User: The target is an acyl-CoA dehydrogenase from Actinomycetota, possibly just one domain of it: MTLTELQPEPVELLGAACSRATSLIGPDLAALVSARITATLSGVPSTLDGDGLDDRDRDCLALVDQMLIDVASVSDATVASAARHFDSGGLSDFVTATYVTEARIRLGIAADLLLGGMA

The starting nanobody, numbered sequentially along its chain, is: QVQLVESGGGLVQAGGSLRLACIASGRHFSLYSMAWFRQAPGKEREFVAAILWIGGRTYYGESVKGRFTISRDNAKNTVYLQMNRLKPEDTAVYFCAASLSSGLLVLLPGLFDFWGQGTQVTVSS

A model of the two together, with the target as the first chain:
């Protein structure tokens, strides 16, 4: 069984959600978030451009890191540091984008495990 | 915003070769998995090849395996498709695409965030 044989409508809808999330937060931040989540879930150190991150990038990635550990324990200070970079509703958009990005990455890991053998 | 521009398409006789290039604008090209898809008239878009951002692993569609080679140059923000031993069945519009996905998800066009306009490849018999 291959991914093309499954043709699953939920995968297409997830793709649309991820494209919308990228549009909402911008492709640069979306790429950084995706790379950070991938590194964390794969158990490898995150690699980033040495001098390519600004304060917004760092504050947002710190929030992502805490969300991946335990969202219920995210500190007010971590939330505030990220929130200062967004207007009304922007932090909510960022948090939503982070979750749909994580879902796509976890689906990729699961697909490789369950449908592996294509490589 | 990420924009993808394909080049290198054209008319070639069966058995010939072409090399497609796709240049990406924007930052963090090295964090995107890149792929080529193709679409012949009246057919569904078909996966051709992908190169993952992490580890550089490659995947190929069964109909092109052994004949096509995907590669990337992160310093030039460019992905390439070397197409050898071309057949009339390879005639299609070839699209470059970029995704933040990895693994087998790069076979699915619905999970690609950015697409080029396409370049026509025509293989005469």
């Amino acid at each position: 069984m291959t991914l093309t044989e499954l043709q699953p409508e939920p995968v297409e809808l997830l793709g649309a959600a991820c494209s919308r999330a990228t549009s909402l937060i911008g492709p640069d931040l979306a790429a950084l978030v995706s790379a950070r989540i991938t590194a964390t879930l794969s158990g490898v150190p995150s690699t980033l451009d040495g001098d390519g991150l600004d304060d917004r990038d760092r504050d947002c990635l710190a929030l992502v890191d805490q969300m991946l550990i335990d969202v219920a324990s995210v500190s007010d200070a971590t939330v505030a540091s990220a929130a200062r970079h967004f207007d009304s509703g922007g932090l909510s958009d960022f948090v939503t984008a982070t979750y749909v990005t994580e879902a796509r990455i976890r689906l990729g890991i699961a697909a490789d495990l369950l449908l592996g053998g294509m490589a | 915003q990420v924009q993808l521009v394909e080049s290198g398409g054209g008319l070639v006789q069966a058995g010939g070769s072409l090399r497609l290039a796709c240049i990406a604008s924007g930052r963090h090209f090295s964090l995107y998995s890149m792929a080529w898809f193709r679409q012949a008239p009246g057919k569904e878009r078909e996966f051709v090849a992908a190169i993952l951002w992490i580890g550089g692993r490659t995947y190929y569609g069964e109909s092109v395996k052994g004949r096509f080679t995907i590669s990337r140059d992160n310093a030039k923000n460019t992905v390439y498709l070397q197409m050898n031993r071309l057949k009339p069945e390879d005639t299609a519009v070839y699209f470059c695409a970029a995704s933040l996905s990895s693994g087998l998800l790069v076979l699915l066009p619905g999970l690609f965030d950015f697409w080029g306009q396409g370049t026509q490849v025509t293989v005469s018999s």

Advisor: Every structure and every effect on binding described here is predicted by computation rather than measured.

User: The first round is L111P in the binder's CDR3, where the leucine rests against the target's V11. What happens?

Advisor: The mutation is predicted to be severely damaging, and the nanobody no longer has a reliable placement on the target. Proline restricts the backbone and removes its amide hydrogen, so it may distort this part of the loop. The starting design remains the parent sequence.

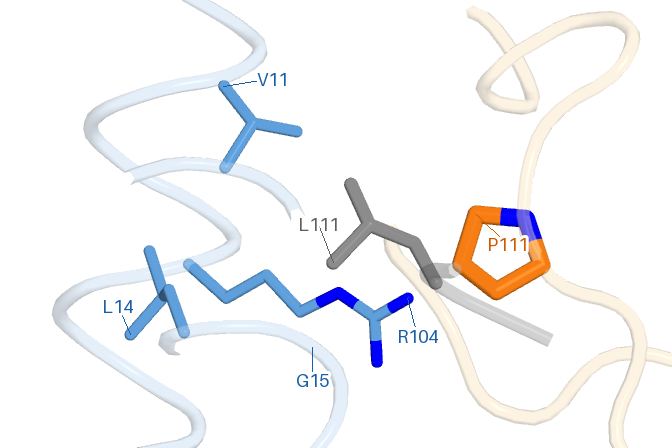
L111P near the target's V11, L14, G15 and R104, with the old side chain gray, the new one orange and target residues blue. Each close-up shows one of several predicted models, with close polar atoms joined by dashes; the discussion ignores those that don't recur across predictions.

User: What about L104Y? This CDR3 leucine packs against the target's D112 and L115, and its backbone hydrogen-bonds to D112.

Advisor: It is expected to hurt. The tyrosine keeps those interactions and also reaches the target's G116. Elsewhere, the binder's R27 gains a salt bridge to the target's D28, while the binder's Y59 loses touch with the target's A119. These changes don't clearly explain the decline, though a rigid, polar-tipped ring may suit this helix surface less well than leucine. The parent sequence stays.

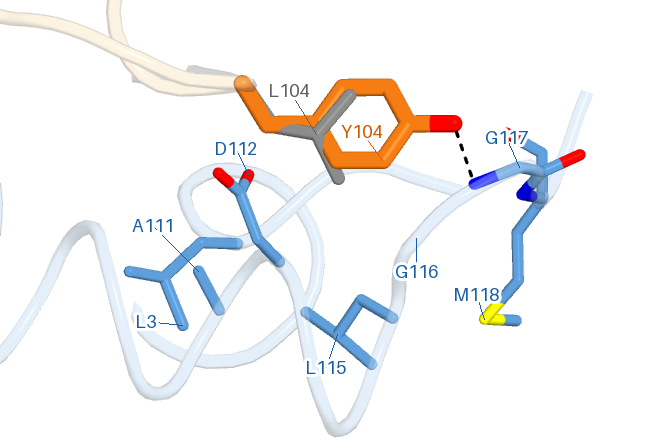
L104Y beside the target's D112, L115 and G116.

User: Next door in the binder's CDR3, G103 only grazes the target's D112. How does G103D fare?

Advisor: It comes out far behind in the prediction and is dropped. No dependable bound arrangement emerges, so there are no new contacts to read. The loop may need glycine's small size or backbone freedom here, and a negative charge next to the target's D112 could add repulsion.

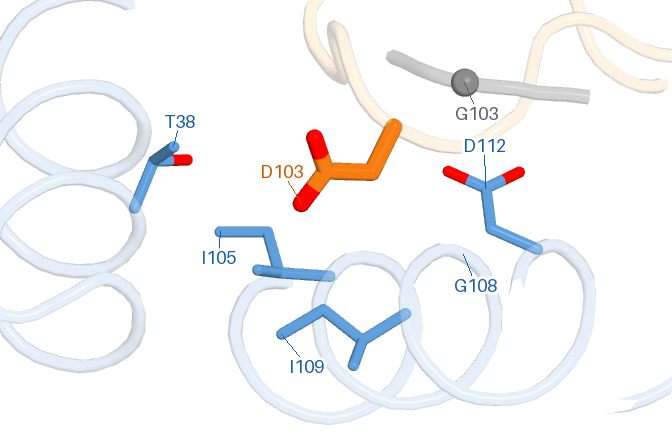
G103D laid onto the earlier design's pose, near the target's I105, G108, I109 and D112.

User: The binder's L107, also in CDR3, just brushes the target's L3. What does L107F do?

Advisor: It is computed to be strongly unfavorable, leaving the position of the nanobody uncertain. Such a faint original contact doesn't explain so large an effect. Perhaps the leucine helps shape the loop in a way the broader phenylalanine cannot. The leucine is kept.

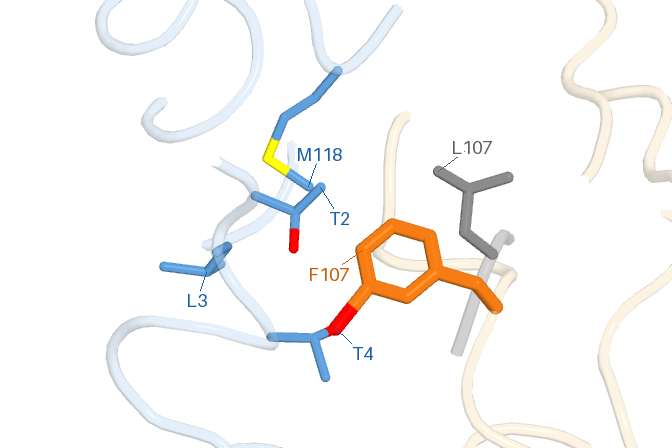
L107F next to the target's T2, L3, T4 and M118.

User: In the binder's CDR1, R27 lies against the target's D28. What is the outcome of R27H?

Advisor: It is predicted to weaken binding. Histidine still packs on the target's D28 and adds a hydrogen bond to it, while the binder's Y59 comes away from the target's A119. A plausible reason is that long, positively charged arginine complements an acidic neighbor better than a shorter, mostly neutral histidine. The parent sequence is unchanged.

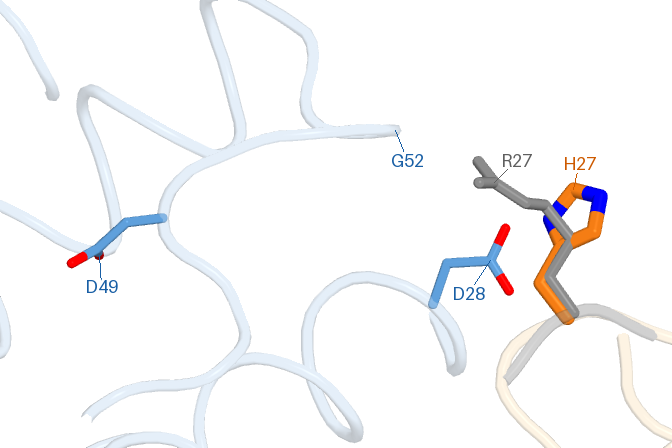
R27H with the target's D28, D49 and G52.

User: Back in CDR3, the binder's G110 makes only glancing contact with the target's G15. How about G110A?

Advisor: This one is expected to help, and it becomes the parent sequence. The new methyl group packs against the target's V11 and E12. Nearby, the binder's L108 picks up the target's V11 and the binder's L111 settles against the target's L14, although the binder's H28 loses the target's A31. Alanine probably fills a small gap against this helix and steadies the loop, seating its neighbors too.

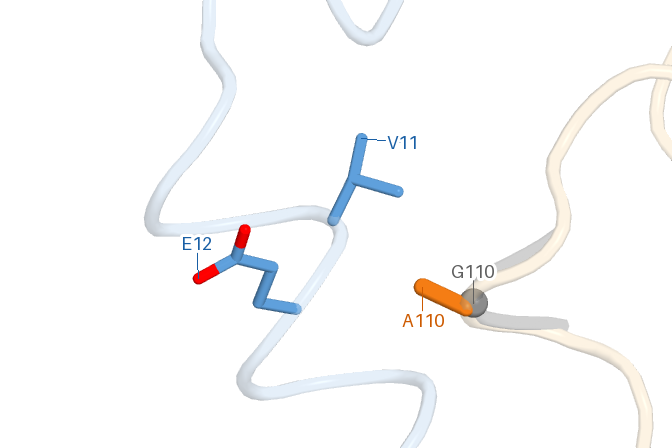
G110A facing the target's V11 and E12.

User: With the binder's L111 now lying on the target's L14, what does L111A give?

Advisor: It comes out behind in the prediction, so it is not carried forward. The alanine leaves the target's L14, and its backbone hydrogen-bonds to the target's R104. The binder's V2 and Y32 both lose their hold on the target's P27, and the binder's L108 loses the target's V11. In exchange, the binder's H28 regains the target's A31 and the binder's I54 meets the target's T38 and A39. The whole nanobody seems to shift, which makes it hard to blame any single contact.

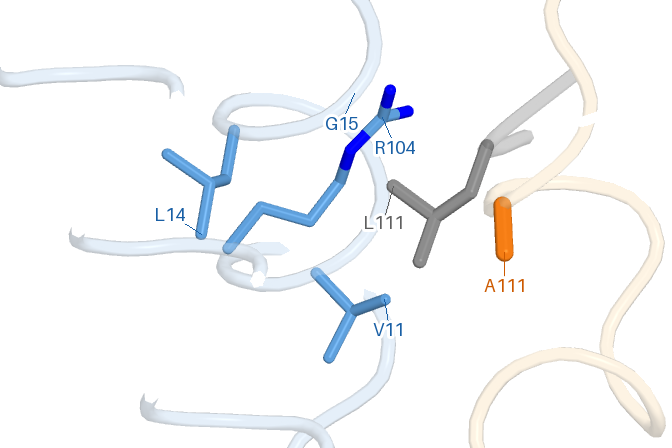
L111A among the target's V11, L14, G15 and R104.

User: The binder's A110 sits against the target's V11 and E12. What if the mutation is A110T?

Advisor: That is computed to be unfavorable. Threonine keeps the target's E12 but not V11. The binder's L108 and L111 also come off the target's V11 and L14, respectively, while the binder's H28 returns to the target's A31. The branched side chain seems too bulky for the close approach that alanine allows. Alanine stays.

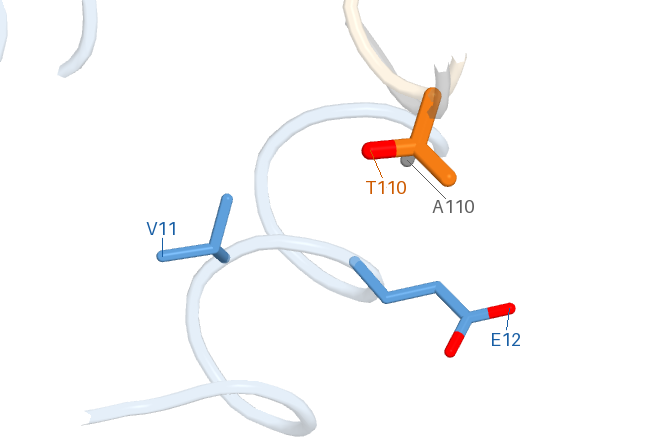
A110T by the target's V11 and E12.

User: And A110N, replacing that same binder alanine on the target's V11 and E12?

Advisor: It is also expected to hurt, and the parent sequence stands. Asparagine only skims the target's E12 and G15. A larger, polar side chain is probably a poor match for a tight spot beside a valine, and it finds no hydrogen bond to the target to compensate.

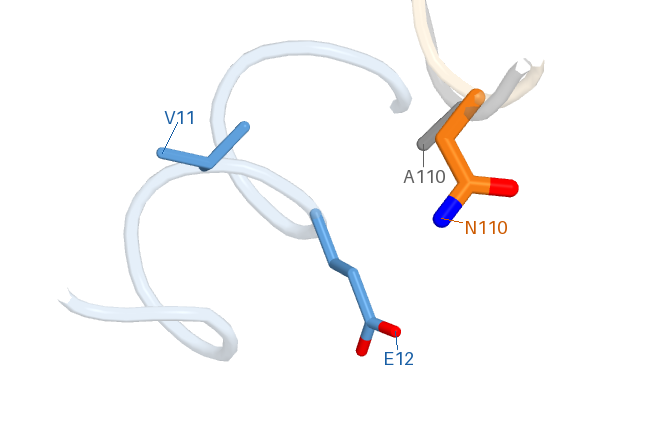
A110N alongside the target's V11 and E12.

User: The binder's G103 still has just a light touch on the target's D112. What does the prediction say about G103V?

Advisor: It is predicted to weaken binding sharply, with no trustworthy model of the complex, so glycine is retained. Valine is uncharged, which means repulsion cannot account for both substitutions here. More likely, there is little room for a side chain, or the loop needs a backbone shape that favors glycine.

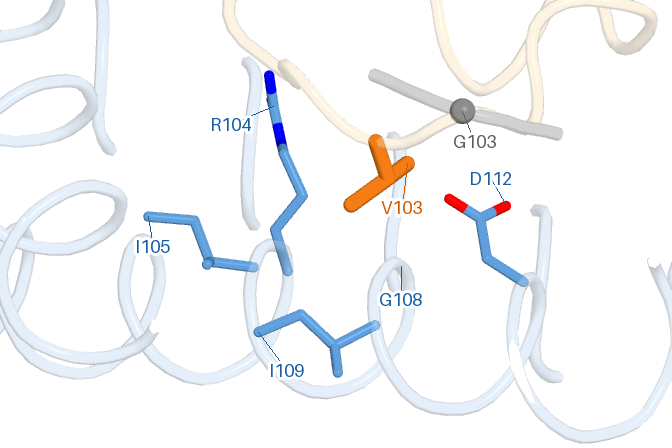
G103V superimposed on the earlier design's pose, near the target's R104, I105, G108, I109 and D112.

User: What about L111G, which removes the binder side chain resting on the target's L14?

Advisor: It is predicted to be tolerated, about level with the parent sequence, which it does not replace. Glycine has only a faint contact with the target's R104. The binder's Y32 and L104 lose their hydrogen bonds to the target's P27 and D112, respectively, and the binder's L108 leaves the target's V11. Meanwhile the binder's H28 gains the target's A31, and the binder's I54 gains the target's T38 and A39.

The contacts don't explain why glycine does better than alanine. Leucine's packing is evidently dispensable in this model, so backbone freedom may matter, which would also fit the result with proline.

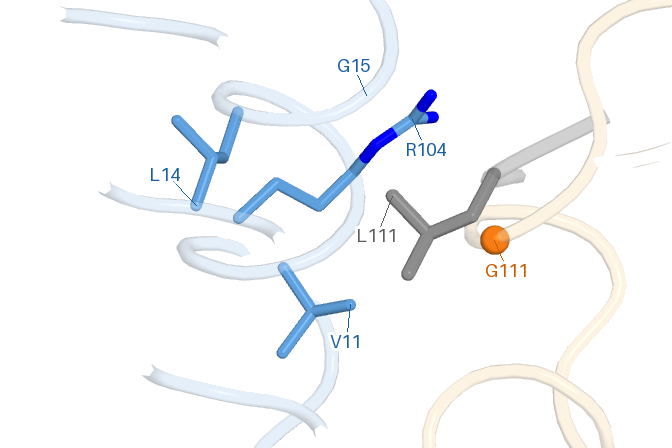
L111G in the vicinity of the target's V11, L14, G15 and R104.

User: In CDR1, the binder's Y32 packs on the target's A31 and hydrogen-bonds to the backbone of the target's P27. How does Y32F turn out?

Advisor: It is predicted to strengthen binding and is adopted into the parent sequence, alongside G110A. The ring stays on the target's A31, while the hydrogen bond disappears with the hydroxyl. In CDR3, the binder's S101 gains a hydrogen bond to the target's R104 and the binder's L107 packs on the target's L3, though the binder's D113 loses its hydrogen bond to the target's S19. This largely nonpolar patch may prefer a plain ring, since burying a hydroxyl can cost more than its hydrogen bond repays. The adjustments in CDR3 may contribute as well.

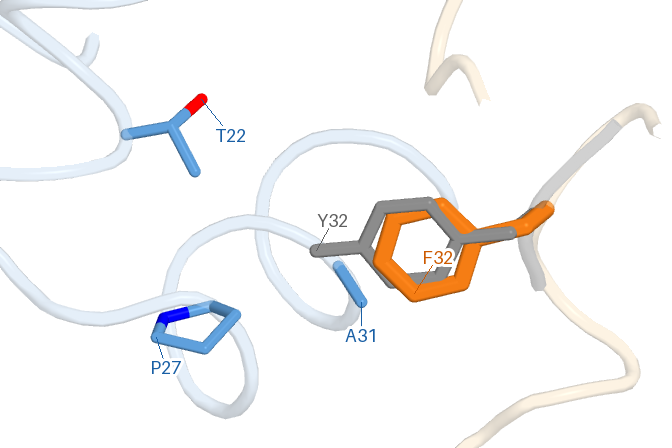
Y32F with the target's T22, P27 and A31.

User: In this background, what does A110G do? The binder's alanine still touches the target's V11 and E12.

Advisor: The reversal is computed to be highly unfavorable. Glycine is back to grazing the target's G15, the binder's L111 moves from the target's L14 to V11, and the binder's S101 stops packing on the target's R104. The binder's L31 and I54 reach the target's L48 and V44, respectively, but that does not make up for it. This supports the idea that a methyl group at binder position 110 seats the loop, and alanine is kept.

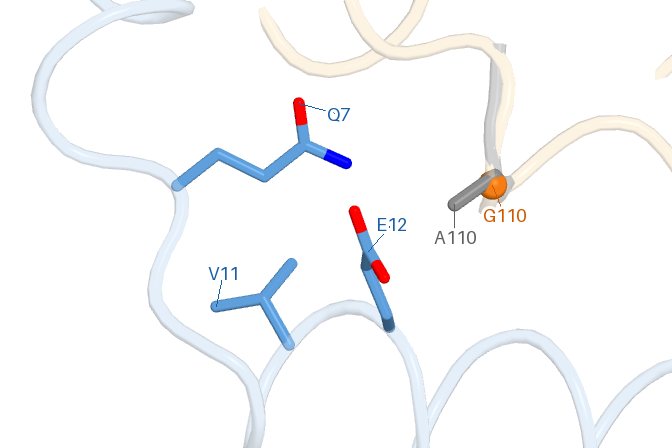
A110G near the target's Q7, V11 and E12.

User: The binder's S99, in CDR3, is only marginally in contact with the target's R104. What comes of S99N?

Advisor: It is expected to hurt a great deal and is discarded. Asparagine makes no consistent contact with the target. The binder's S101 loses its packing on the target's R104, while the binder's D113 recovers its hydrogen bond to the target's S19. These changes seem small for such a drop, but serine may support the loop from within, where a larger residue would disturb it.

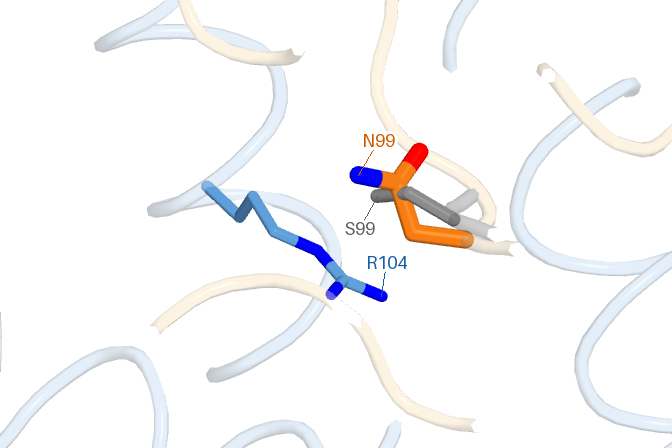
S99N and the target's R104.

User: The binder's L100, in CDR3, packs against the target's A30, A31 and S34, with a backbone hydrogen bond to S34. What about L100W?

Advisor: It comes out far behind in the prediction, and the nanobody cannot be placed with confidence. Leucine lies close against small residues on a target helix, and tryptophan is probably too large to fit without pushing the loop away. The parent sequence is retained.

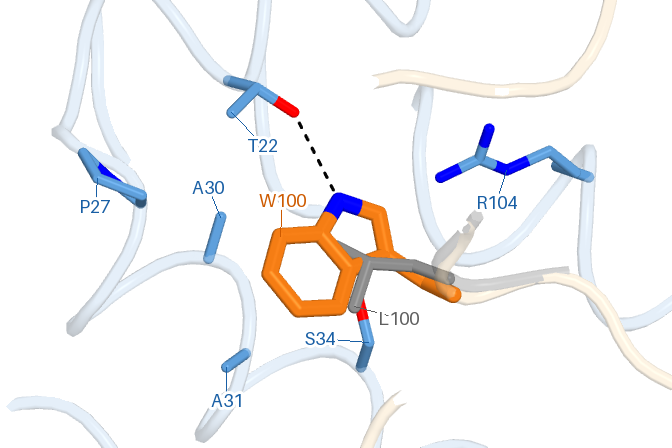
L100W amid the target's T22, P27, A30, A31, S34 and R104.

User: Which design is the best overall?

Advisor: The one carrying G110A and Y32F, which comes out far ahead of the start and has a confidently predicted interface: QVQLVESGGGLVQAGGSLRLACIASGRHFSLFSMAWFRQAPGKEREFVAAILWIGGRTYYGESVKGRFTISRDNAKNTVYLQMNRLKPEDTAVYFCAASLSSGLLVLLPALFDFWGQGTQVTVSS

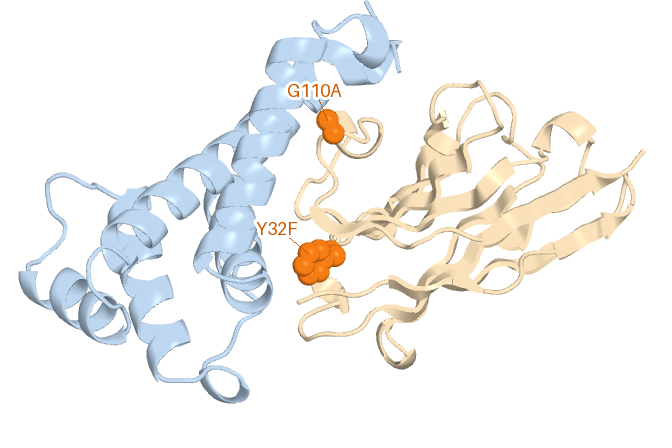
The whole final complex, with the target pale blue, the binder pale orange and the side chains that differ from the start as orange spheres.

User: So what does this target want from a binder?

Advisor: The predictions favor closely fitting, mostly nonpolar side chains against its helices. On one stretch, the binder's L100, F32, L31 and W53 cover the target from A30 to T38, and the binder's V2 and F114 meet the target's P27. On another, the binder's L104 and L105 lie along the target from L107 to L115, while the binder's L107 and L108 rest on the target's L3. Polar contacts complete the fit, with the binder's R27 beside the target's D28 and the binder's S101 and D113 engaging the target's R104. Several of these positions are never mutated, so their roles rest on the model alone.

Among the binder positions tested, the predictions favor alanine at 110, where glycine seems too small and threonine and asparagine too large, and phenylalanine over tyrosine at 32. They favor keeping G103 and S99 small, arginine over histidine at 27, and leucine or glycine at 111. They disfavor proline or alanine at 111, and the aromatic replacements tried for the leucines at 100, 104 and 107. Even a residue that scarcely meets the target can matter greatly, probably by shaping CDR3.